# Designing a minibinder for a Chloroflexota NUDIX domain-containing protein

Target sequence: MPISAYVAKLRAKIGNDLLLLPGVTAVVINSRDEVLLQLRRDTETWAPPSGGVEPGETVADAAIREVFEETGIAVAPARIVAVLSGRGYVVTYPNGDQMATVTTVFRCRPADDSTPRVNDDESLAIRYFPRDDLPENMLPRHRRIIALALKDCAPPYFDPPAQ

Starting binder: GDELVKEFKEVILKYAKNEEQKEYIIEAAESVIFILEKKDKSEATLFSLIQFIQEYSYNLDVDIDDILEDILSFLDDEDKEDLKELFDNIFNR

Predicted starting complex, target first:
Amino acid sequence: MPISAYVAKLRAKIGNDLLLLPGVTAVVINSRDEVLLQLRRDTETWAPPSGGVEPGETVADAAIREVFEETGIAVAPARIVAVLSGRGYVVTYPNGDQMATVTTVFRCRPADDSTPRVNDDESLAIRYFPRDDLPENMLPRHRRIIALALKDCAPPYFDPPAQ
Amino acid sequence: GDELVKEFKEVILKYAKNEEQKEYIIEAAESVIFILEKKDKSEATLFSLIQFIQEYSYNLDVDIDDILEDILSFLDDEDKEDLKELFDNIFNR
């Protein structure tokens, strides 16, 4: 997975050590109650579009950018669904890099009827799936994120304080 | 298949301490089996298994090595070796 120039500069200084970075995940739901998912190259599992926040962006800016970069779909963030953080959101990659995120999850609406497409080299496929027929090869955390986004009137979720 | 999903659930359900954990295991089992049954297990597929192992270990509060051993028991010898090699590399073992 290609990393941003910002993250690359940090890696040059700290090597594989843990980086804590802000991230976003966008659950894009169209007017037909279909969820926009990407088949990720790095895991070969389906997931909502996601990525890091770049210096100078709001989290909303990052969500819009990531969806467009990955799928070609312009979106409007409608609400924050969750802020996900803590020990359960640490990934160690095959090259040894450690990444932790504080992730803002948005429910988003497509801005128009454009057909999604693979728009970067991080996705093998891009598709809308009916909300009641999501693909089987999906990490549990992504299933939970989608379930949270499908609730219409829930306050945003946050991980509880550690005891 | 359905029989494999049932067997996987039985192996992992031993860790459940409450109803929430049982539901988590059941919900995730079909995804894990779908991955386990893939004929060609690329590094990306193996990495997704590593992430499942980490998620199970975290959500069930179980030693990651125990979850690894359980997952390995569902793989053929070649895939076992490949998964162990990737796991050892990622966790510096």
């Amino acid at each position: 997975m290609p990393i941003s120039a910002y993250v690359a500069k940090l890696r040059a200084k700290i090597g594989n050590d843990l980086l804590l970075l802000p991230g976003v995940t966008a659950v894009v739901i169209n007017s037909r109650d279909e969820v926009l998912l990407q088949l990720r190259r790095d895991t070969e599992t389906w997931a909502p579009p996601s990525g890091g926040v770049e210096p100078g962006e709001t989290v909303a800016d990052a969500a819009i950018r990531e969806v467009f970069e990955e799928t070609g779909i312009a979106v409007a963030p409608a609400r924050i669904v969750a802020v996900l953080s803590g020990r359960g959101y640490v990934v160690t990659y095959p090259n040894g890099d450690q990444m932790a995120t504080v992730t803002t999850v948005f429910r988003c609406r497509p801005a128009d009827d454009s057909t999604p497409r693979v728009n970067d080299d991080e996705s093998l496929a891009i598709r809308y799936f009916p909300r009641d027929d999501l693909p089987e090869n999906m990490l549990p955390r992504h299933r939970r994120i989608i379930a949270l986004a499908l609730k219409d009137c829930a306050p945003p979720y946050f991980d509880p304080p550690a005891q | 298949g359905d029989e494999l999903v049932k067997e996987f659930k039985e192996v992992i359900l031993k860790y459940a301490k409450n109803e929430e954990q049982k539901e988590y295991i059941i919900e995730a089992a079909e995804s894990v089996i779908f991955i386990l049954e893939k004929k060609d297990k690329s590094e990306a597929t193996l990495f997704s298994l590593i992430q499942f192992i980490q998620e199970y270990s975290y959500n069930l509060d179980v030693d990651i090595d125990d979850i690894l051993e359980d997952i390995l028991s569902f793989l053929d010898d070649e895939d076992k070796e490949d998964l162990k090699e990737l796991f050892d590399n990622i966790f510096n073992r």

All structures and binding effects described here are computed predictions, not measurements.

## The third helix and its supports

What happens when binder Ser48, on the third helix, changes to Ala?

Prediction: binding is improved, and this design becomes the incumbent, the best so far. Both side chains rest against target Thr43, and binder Phe47 now also reaches target Val91. The serine hydroxyl had no evident hydrogen-bond partner on the target, so a small, nonpolar, helix-favoring residue may fit better.

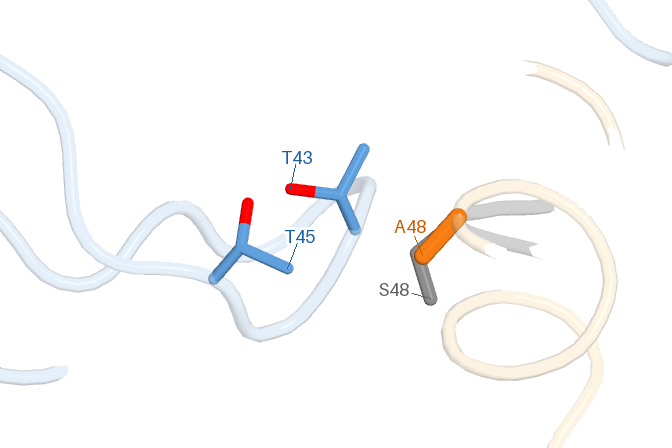
Ser48 to Ala beside target Thr43 and Thr45, with the old side chain gray, the new one orange and target residues blue. Here and below, any dashes link polar atoms that lie close in one sampled model; a bond that most other predictions lack is treated as absent in the text.

How does the binder take Tyr56 to Phe in the third helix together with Phe87 to Tyr in the fifth?

Prediction: the pair ranks better, and both swaps are kept. One removes a ring hydroxyl and the other adds one, but neither position holds a lasting contact with the target before or after. The contacts do not explain the gain, and neither swap can be credited alone.

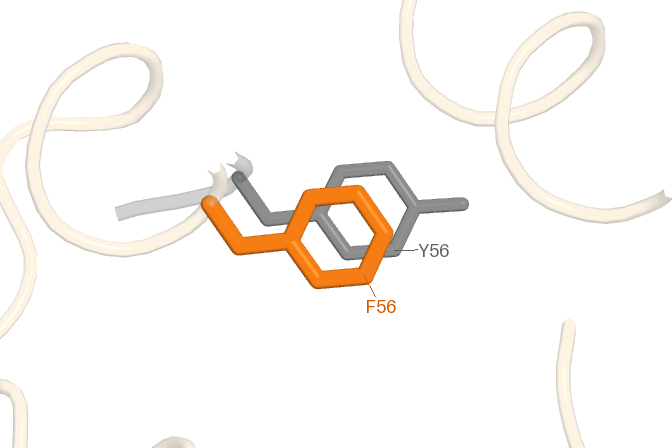
Tyr56 to Phe, with no target residue near enough to draw.

What if binder Ala44 goes to Phe and Phe47 to Val, both in the third helix?

Prediction: binding is greatly reduced. Phe44 adds target Arg41 to the Asp42–Glu44 stretch that alanine touched. Val47 keeps target Pro94 but loses Thr43, Val91 and Tyr93. Binder Ser42 and Thr45 lose their hydrogen bonds to target Glu44, and binder Ala48 leaves target Thr43. Crowding at 44, lost bulk at 47, or both could be responsible.

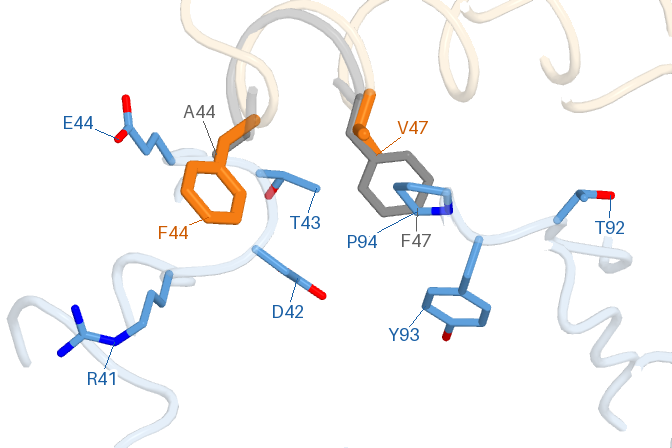
Ala44 to Phe and Phe47 to Val, with target Arg41 through Glu44 and Thr92 through Pro94.

Does binder Tyr58 to Met, farther along that helix, make a difference?

Prediction: binding is essentially unchanged, so the incumbent stays. Tyrosine lies against target loop residues Arg87 and Gly88, whereas methionine touches only Gly88. The ring's contact with the arginine appears dispensable.

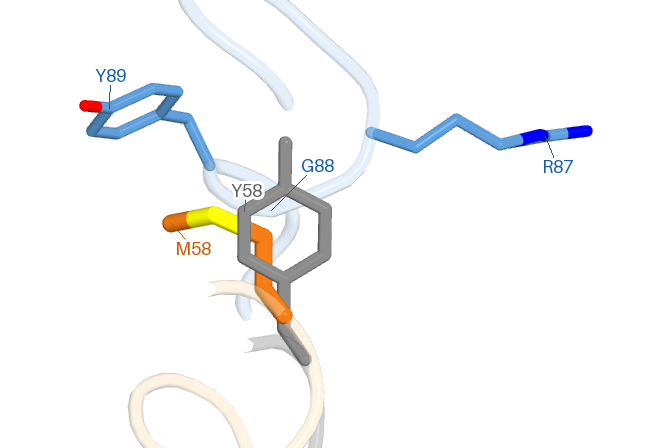
Tyr58 to Met near target Arg87, Gly88 and Tyr89.

What follows from binder Phe47 to Asp combined with Glu55 to Leu?

Prediction: the design ranks far worse, and it cannot be placed reliably on the target. In the incumbent, Phe47 covers a largely nonpolar patch, while Glu55 lies against target Pro140 and Arg141, forming a salt bridge with the arginine and a hydrogen bond to its backbone. Putting charge on that patch and removing the arginine's partner could each be costly; this step cannot separate them.

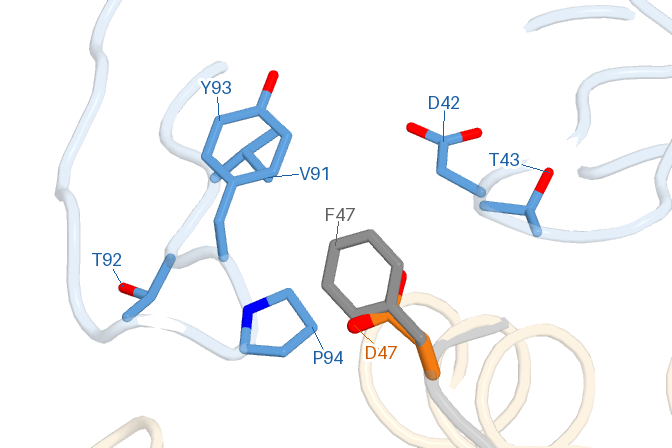
Phe47 to Asp, overlaid on the earlier design's pose, with target Asp42, Thr43 and Val91 through Pro94.

And binder Phe47 to Tyr by itself?

Prediction: binding is about unchanged, and Phe47 remains. Tyrosine touches target Asp42 and Thr43, giving up Val91, Tyr93 and Pro94. Binder Phe34 also loses target Asn137, and binder Leu86 loses target Pro94. An aromatic ring here may matter more than its exact neighbors.

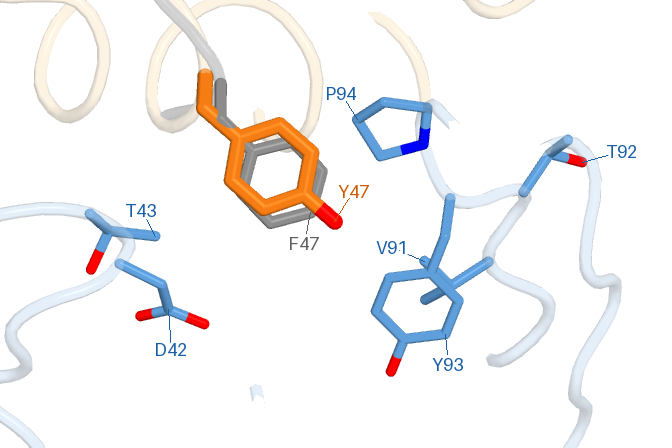
Phe47 to Tyr among target Asp42, Thr43 and Val91 through Pro94.

How does binder Glu43 to Tyr fare, at the start of the third helix?

Prediction: it ranks about level with the incumbent and is not kept. Glutamate only grazes target Pro94, while tyrosine settles against it, as aromatic rings often do with proline. Binder Glu27 gains a salt bridge to target Arg144, and binder Ala44 loses target Asp42, with no net benefit.

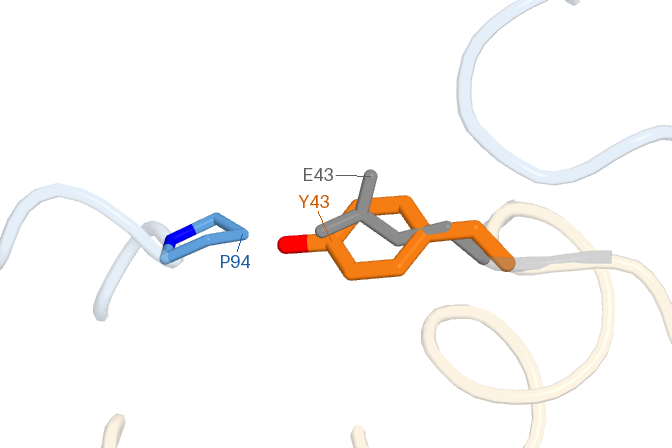
Glu43 to Tyr beside target Pro94.

What about binder Glu43 to Ile?

Prediction: binding is again unchanged, leaving Glu43 in place. Isoleucine makes no persistent target contact, though binder Tyr24 picks up target Pro140. With charged, aromatic and branched residues ranking alike, position 43 seems to contribute little.

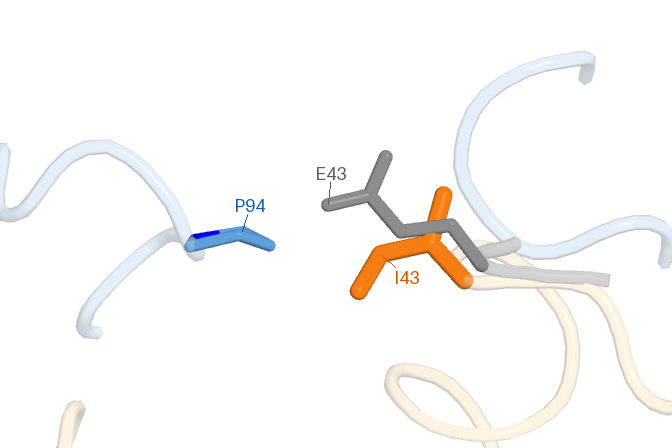
Glu43 to Ile near target Pro94.

## Around target Leu139 and Pro140

What does binder Phe52 to Met do in the middle of the third helix?

Prediction: binding is greatly improved, giving a new incumbent. Both residues sit against target Leu139 and Pro140, but flexible methionine may mold to this nonpolar surface better than a rigid ring. Meanwhile, binder Lys38 trades its salt bridge with target Glu44 for hydrogen bonds to that residue's backbone and to target Asn137, and binder Ala44 loses target Asp42. The binder may be seating itself slightly differently.

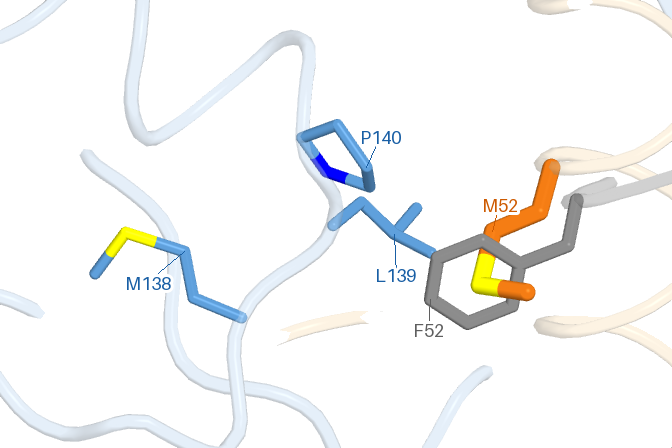
Phe52 to Met beside target Met138, Leu139 and Pro140.

## Behind the binding face

What comes of binder Leu60 to Ala in the third helix plus Ile71 to Val in the fourth?

Prediction: this step ranks far worse. Neither position has a sustained target contact, old or new. Both swaps remove hydrophobic bulk, so one or both may loosen the binder's own packing. At the interface, binder Ser31 and Lys38 lose hydrogen bonds to the backbones of target Glu136 and Glu44, respectively. Ser31 gains target Pro140, binder Ala44 regains target Asp42, and binder Glu30 moves away from like-charged target Glu136, evidently without compensating.

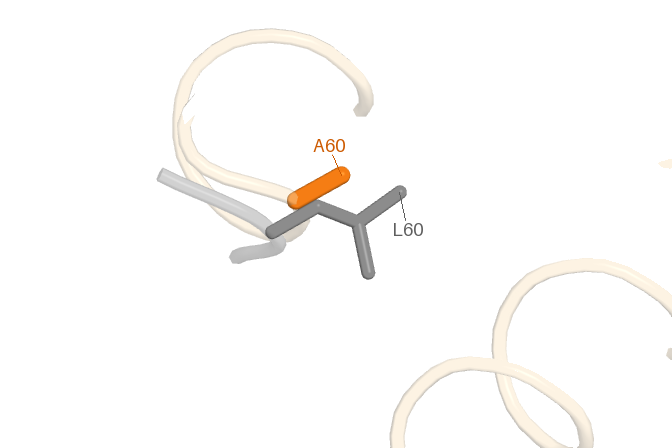
Leu60 to Ala, with no target residue within drawing range.

## Along the target's strands and loops

How does the third helix respond to binder Gln54 to Phe?

Prediction: binding is reduced. Glutamine hydrogen-bonds to the backbone of target Val90, in a strand. Phenylalanine lies against target Gly88 and Val90 but cannot make that bond, and binder Ala44 regains target Asp42. The exposed backbone probably prefers a polar partner to a nonpolar cover.

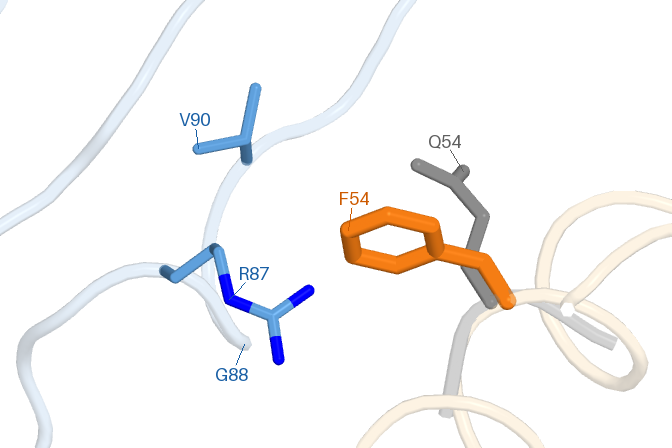
Gln54 to Phe near target Arg87, Gly88 and Val90.

What if the binder's fifth helix takes both Asn89 to Gln and Ile90 to Thr?

Prediction: the ranking hardly moves, and neither swap is kept. Asparagine just brushes target Pro94, while the longer glutamine hydrogen-bonds to its backbone. Threonine preserves isoleucine's contact with target Thr92. Binder Phe91 also reaches Thr92, but binder Phe47 loses target Val91.

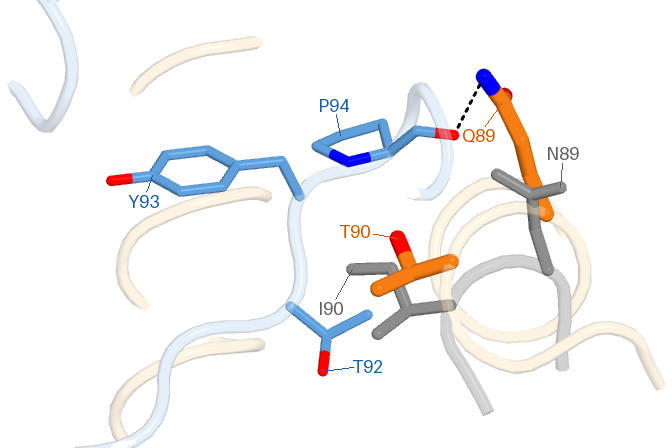
Asn89 to Gln and Ile90 to Thr, with target Thr92, Tyr93 and Pro94.

What happens with binder Ser42 to Tyr, in the loop before the third helix?

Prediction: binding is sharply reduced. Serine hydrogen-bonds to target Glu44, which tyrosine scarcely reaches. Binder Thr45 also loses its bond to Glu44, and binder Lys38 loses those to the Glu44 backbone and target Asn137. Tyrosine still offers a hydroxyl, but its long, bulky ring likely disrupts this compact network.

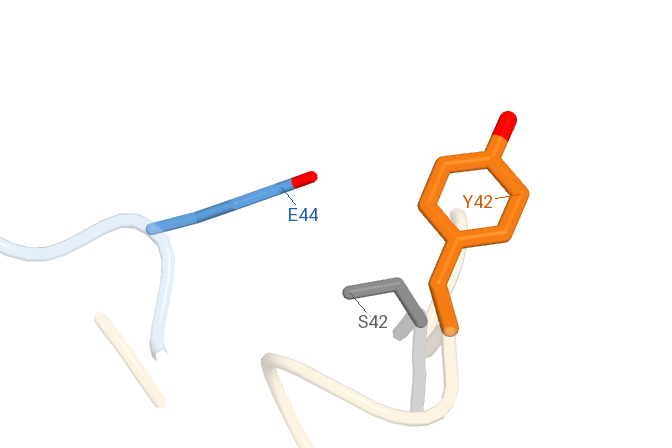
Ser42 to Tyr beside target Glu44.

How does binder Asn89 to Gln do alone?

Prediction: binding is effectively unchanged, so Asn89 stays. The hydrogen bond to the backbone of target Pro94 appears again, and binder Ala44 regains target Asp42. The new bond may merely replace one with water.

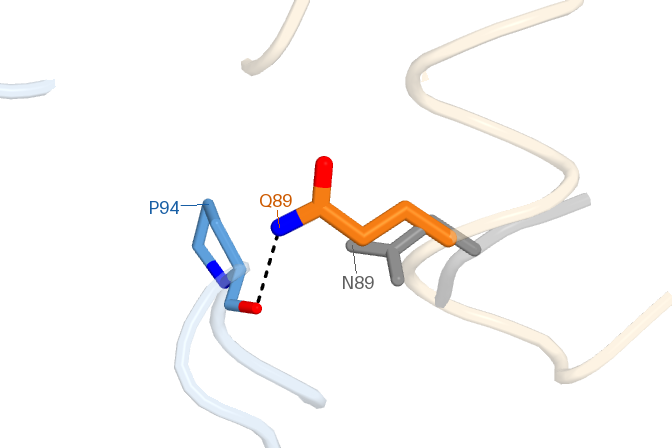
Asn89 to Gln beside target Pro94.

Does binder Leu86 to Lys, also in the fifth helix, shift the ranking?

Prediction: the design ranks about the same, and the incumbent holds. Leucine rests on target Pro94, whereas charged lysine only skims it. Binder Tyr58 gains a hydrogen bond to target Asp159, while binder Thr45 loses its bond to target Glu44. The leucine contact seems to count for little.

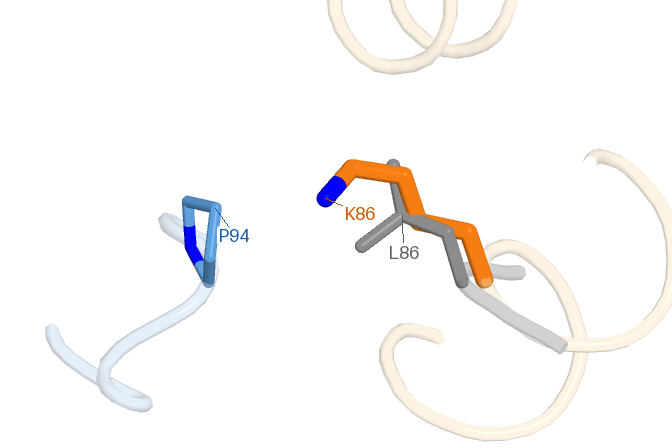
Leu86 to Lys near target Pro94.

What results from binder Glu27 to Asp in the second helix along with Ile90 to Thr?

Prediction: binding is about unchanged, and the pair is dropped. Either acid makes only glancing contact with target Arg143, and threonine again keeps the contact with target Thr92. Binder Thr45 loses its bond to target Glu44, which once more seems tolerable.

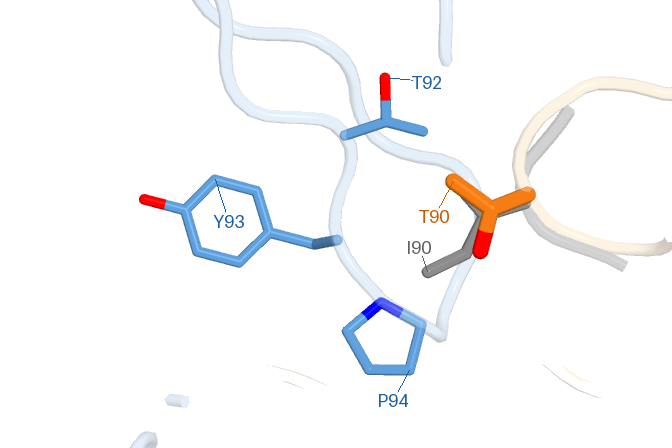
Ile90 to Thr with target Thr92, Tyr93 and Pro94.

## What this target wants

The best design carries Ser48 to Ala, Tyr56 to Phe, Phe87 to Tyr and Phe52 to Met. It ranks far better than the start, and its interface is modelled with confidence.

Final binder: GDELVKEFKEVILKYAKNEEQKEYIIEAAESVIFILEKKDKSEATLFALIQMIQEFSYNLDVDIDDILEDILSFLDDEDKEDLKELYDNIFNR

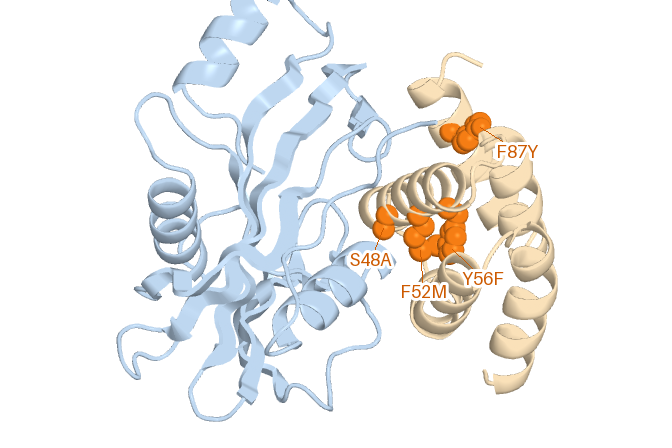
The final complex, with the target pale blue, the binder pale orange and the changed side chains as orange spheres.

The predictions favor a third helix with well-fitted nonpolar side chains: flexible Met52 against target Leu139 and Pro140, small Ala48 against target Thr43, and an aromatic ring at binder position 47. They also favor polar partners for the target's polar groups, notably binder Gln54 at the target Val90 backbone and short binder Ser42, alongside Lys38, at target Glu44.

In the final model, binder Gln51 and Glu55 hydrogen-bond to target Arg141, binder Ser31 to target Glu136 and Arg143, and binder Asp61 forms a salt bridge with target Arg87, though none was tested alone. Binder positions 43, 58, 86, 89 and 90 tolerate the swaps tried.

The predictions argue against bulky rings at binder positions 42 and 54. They also disfavor enlarging 44 while shrinking 47, making 47 acidic while making 55 nonpolar, and trimming Leu60 and Ile71 together.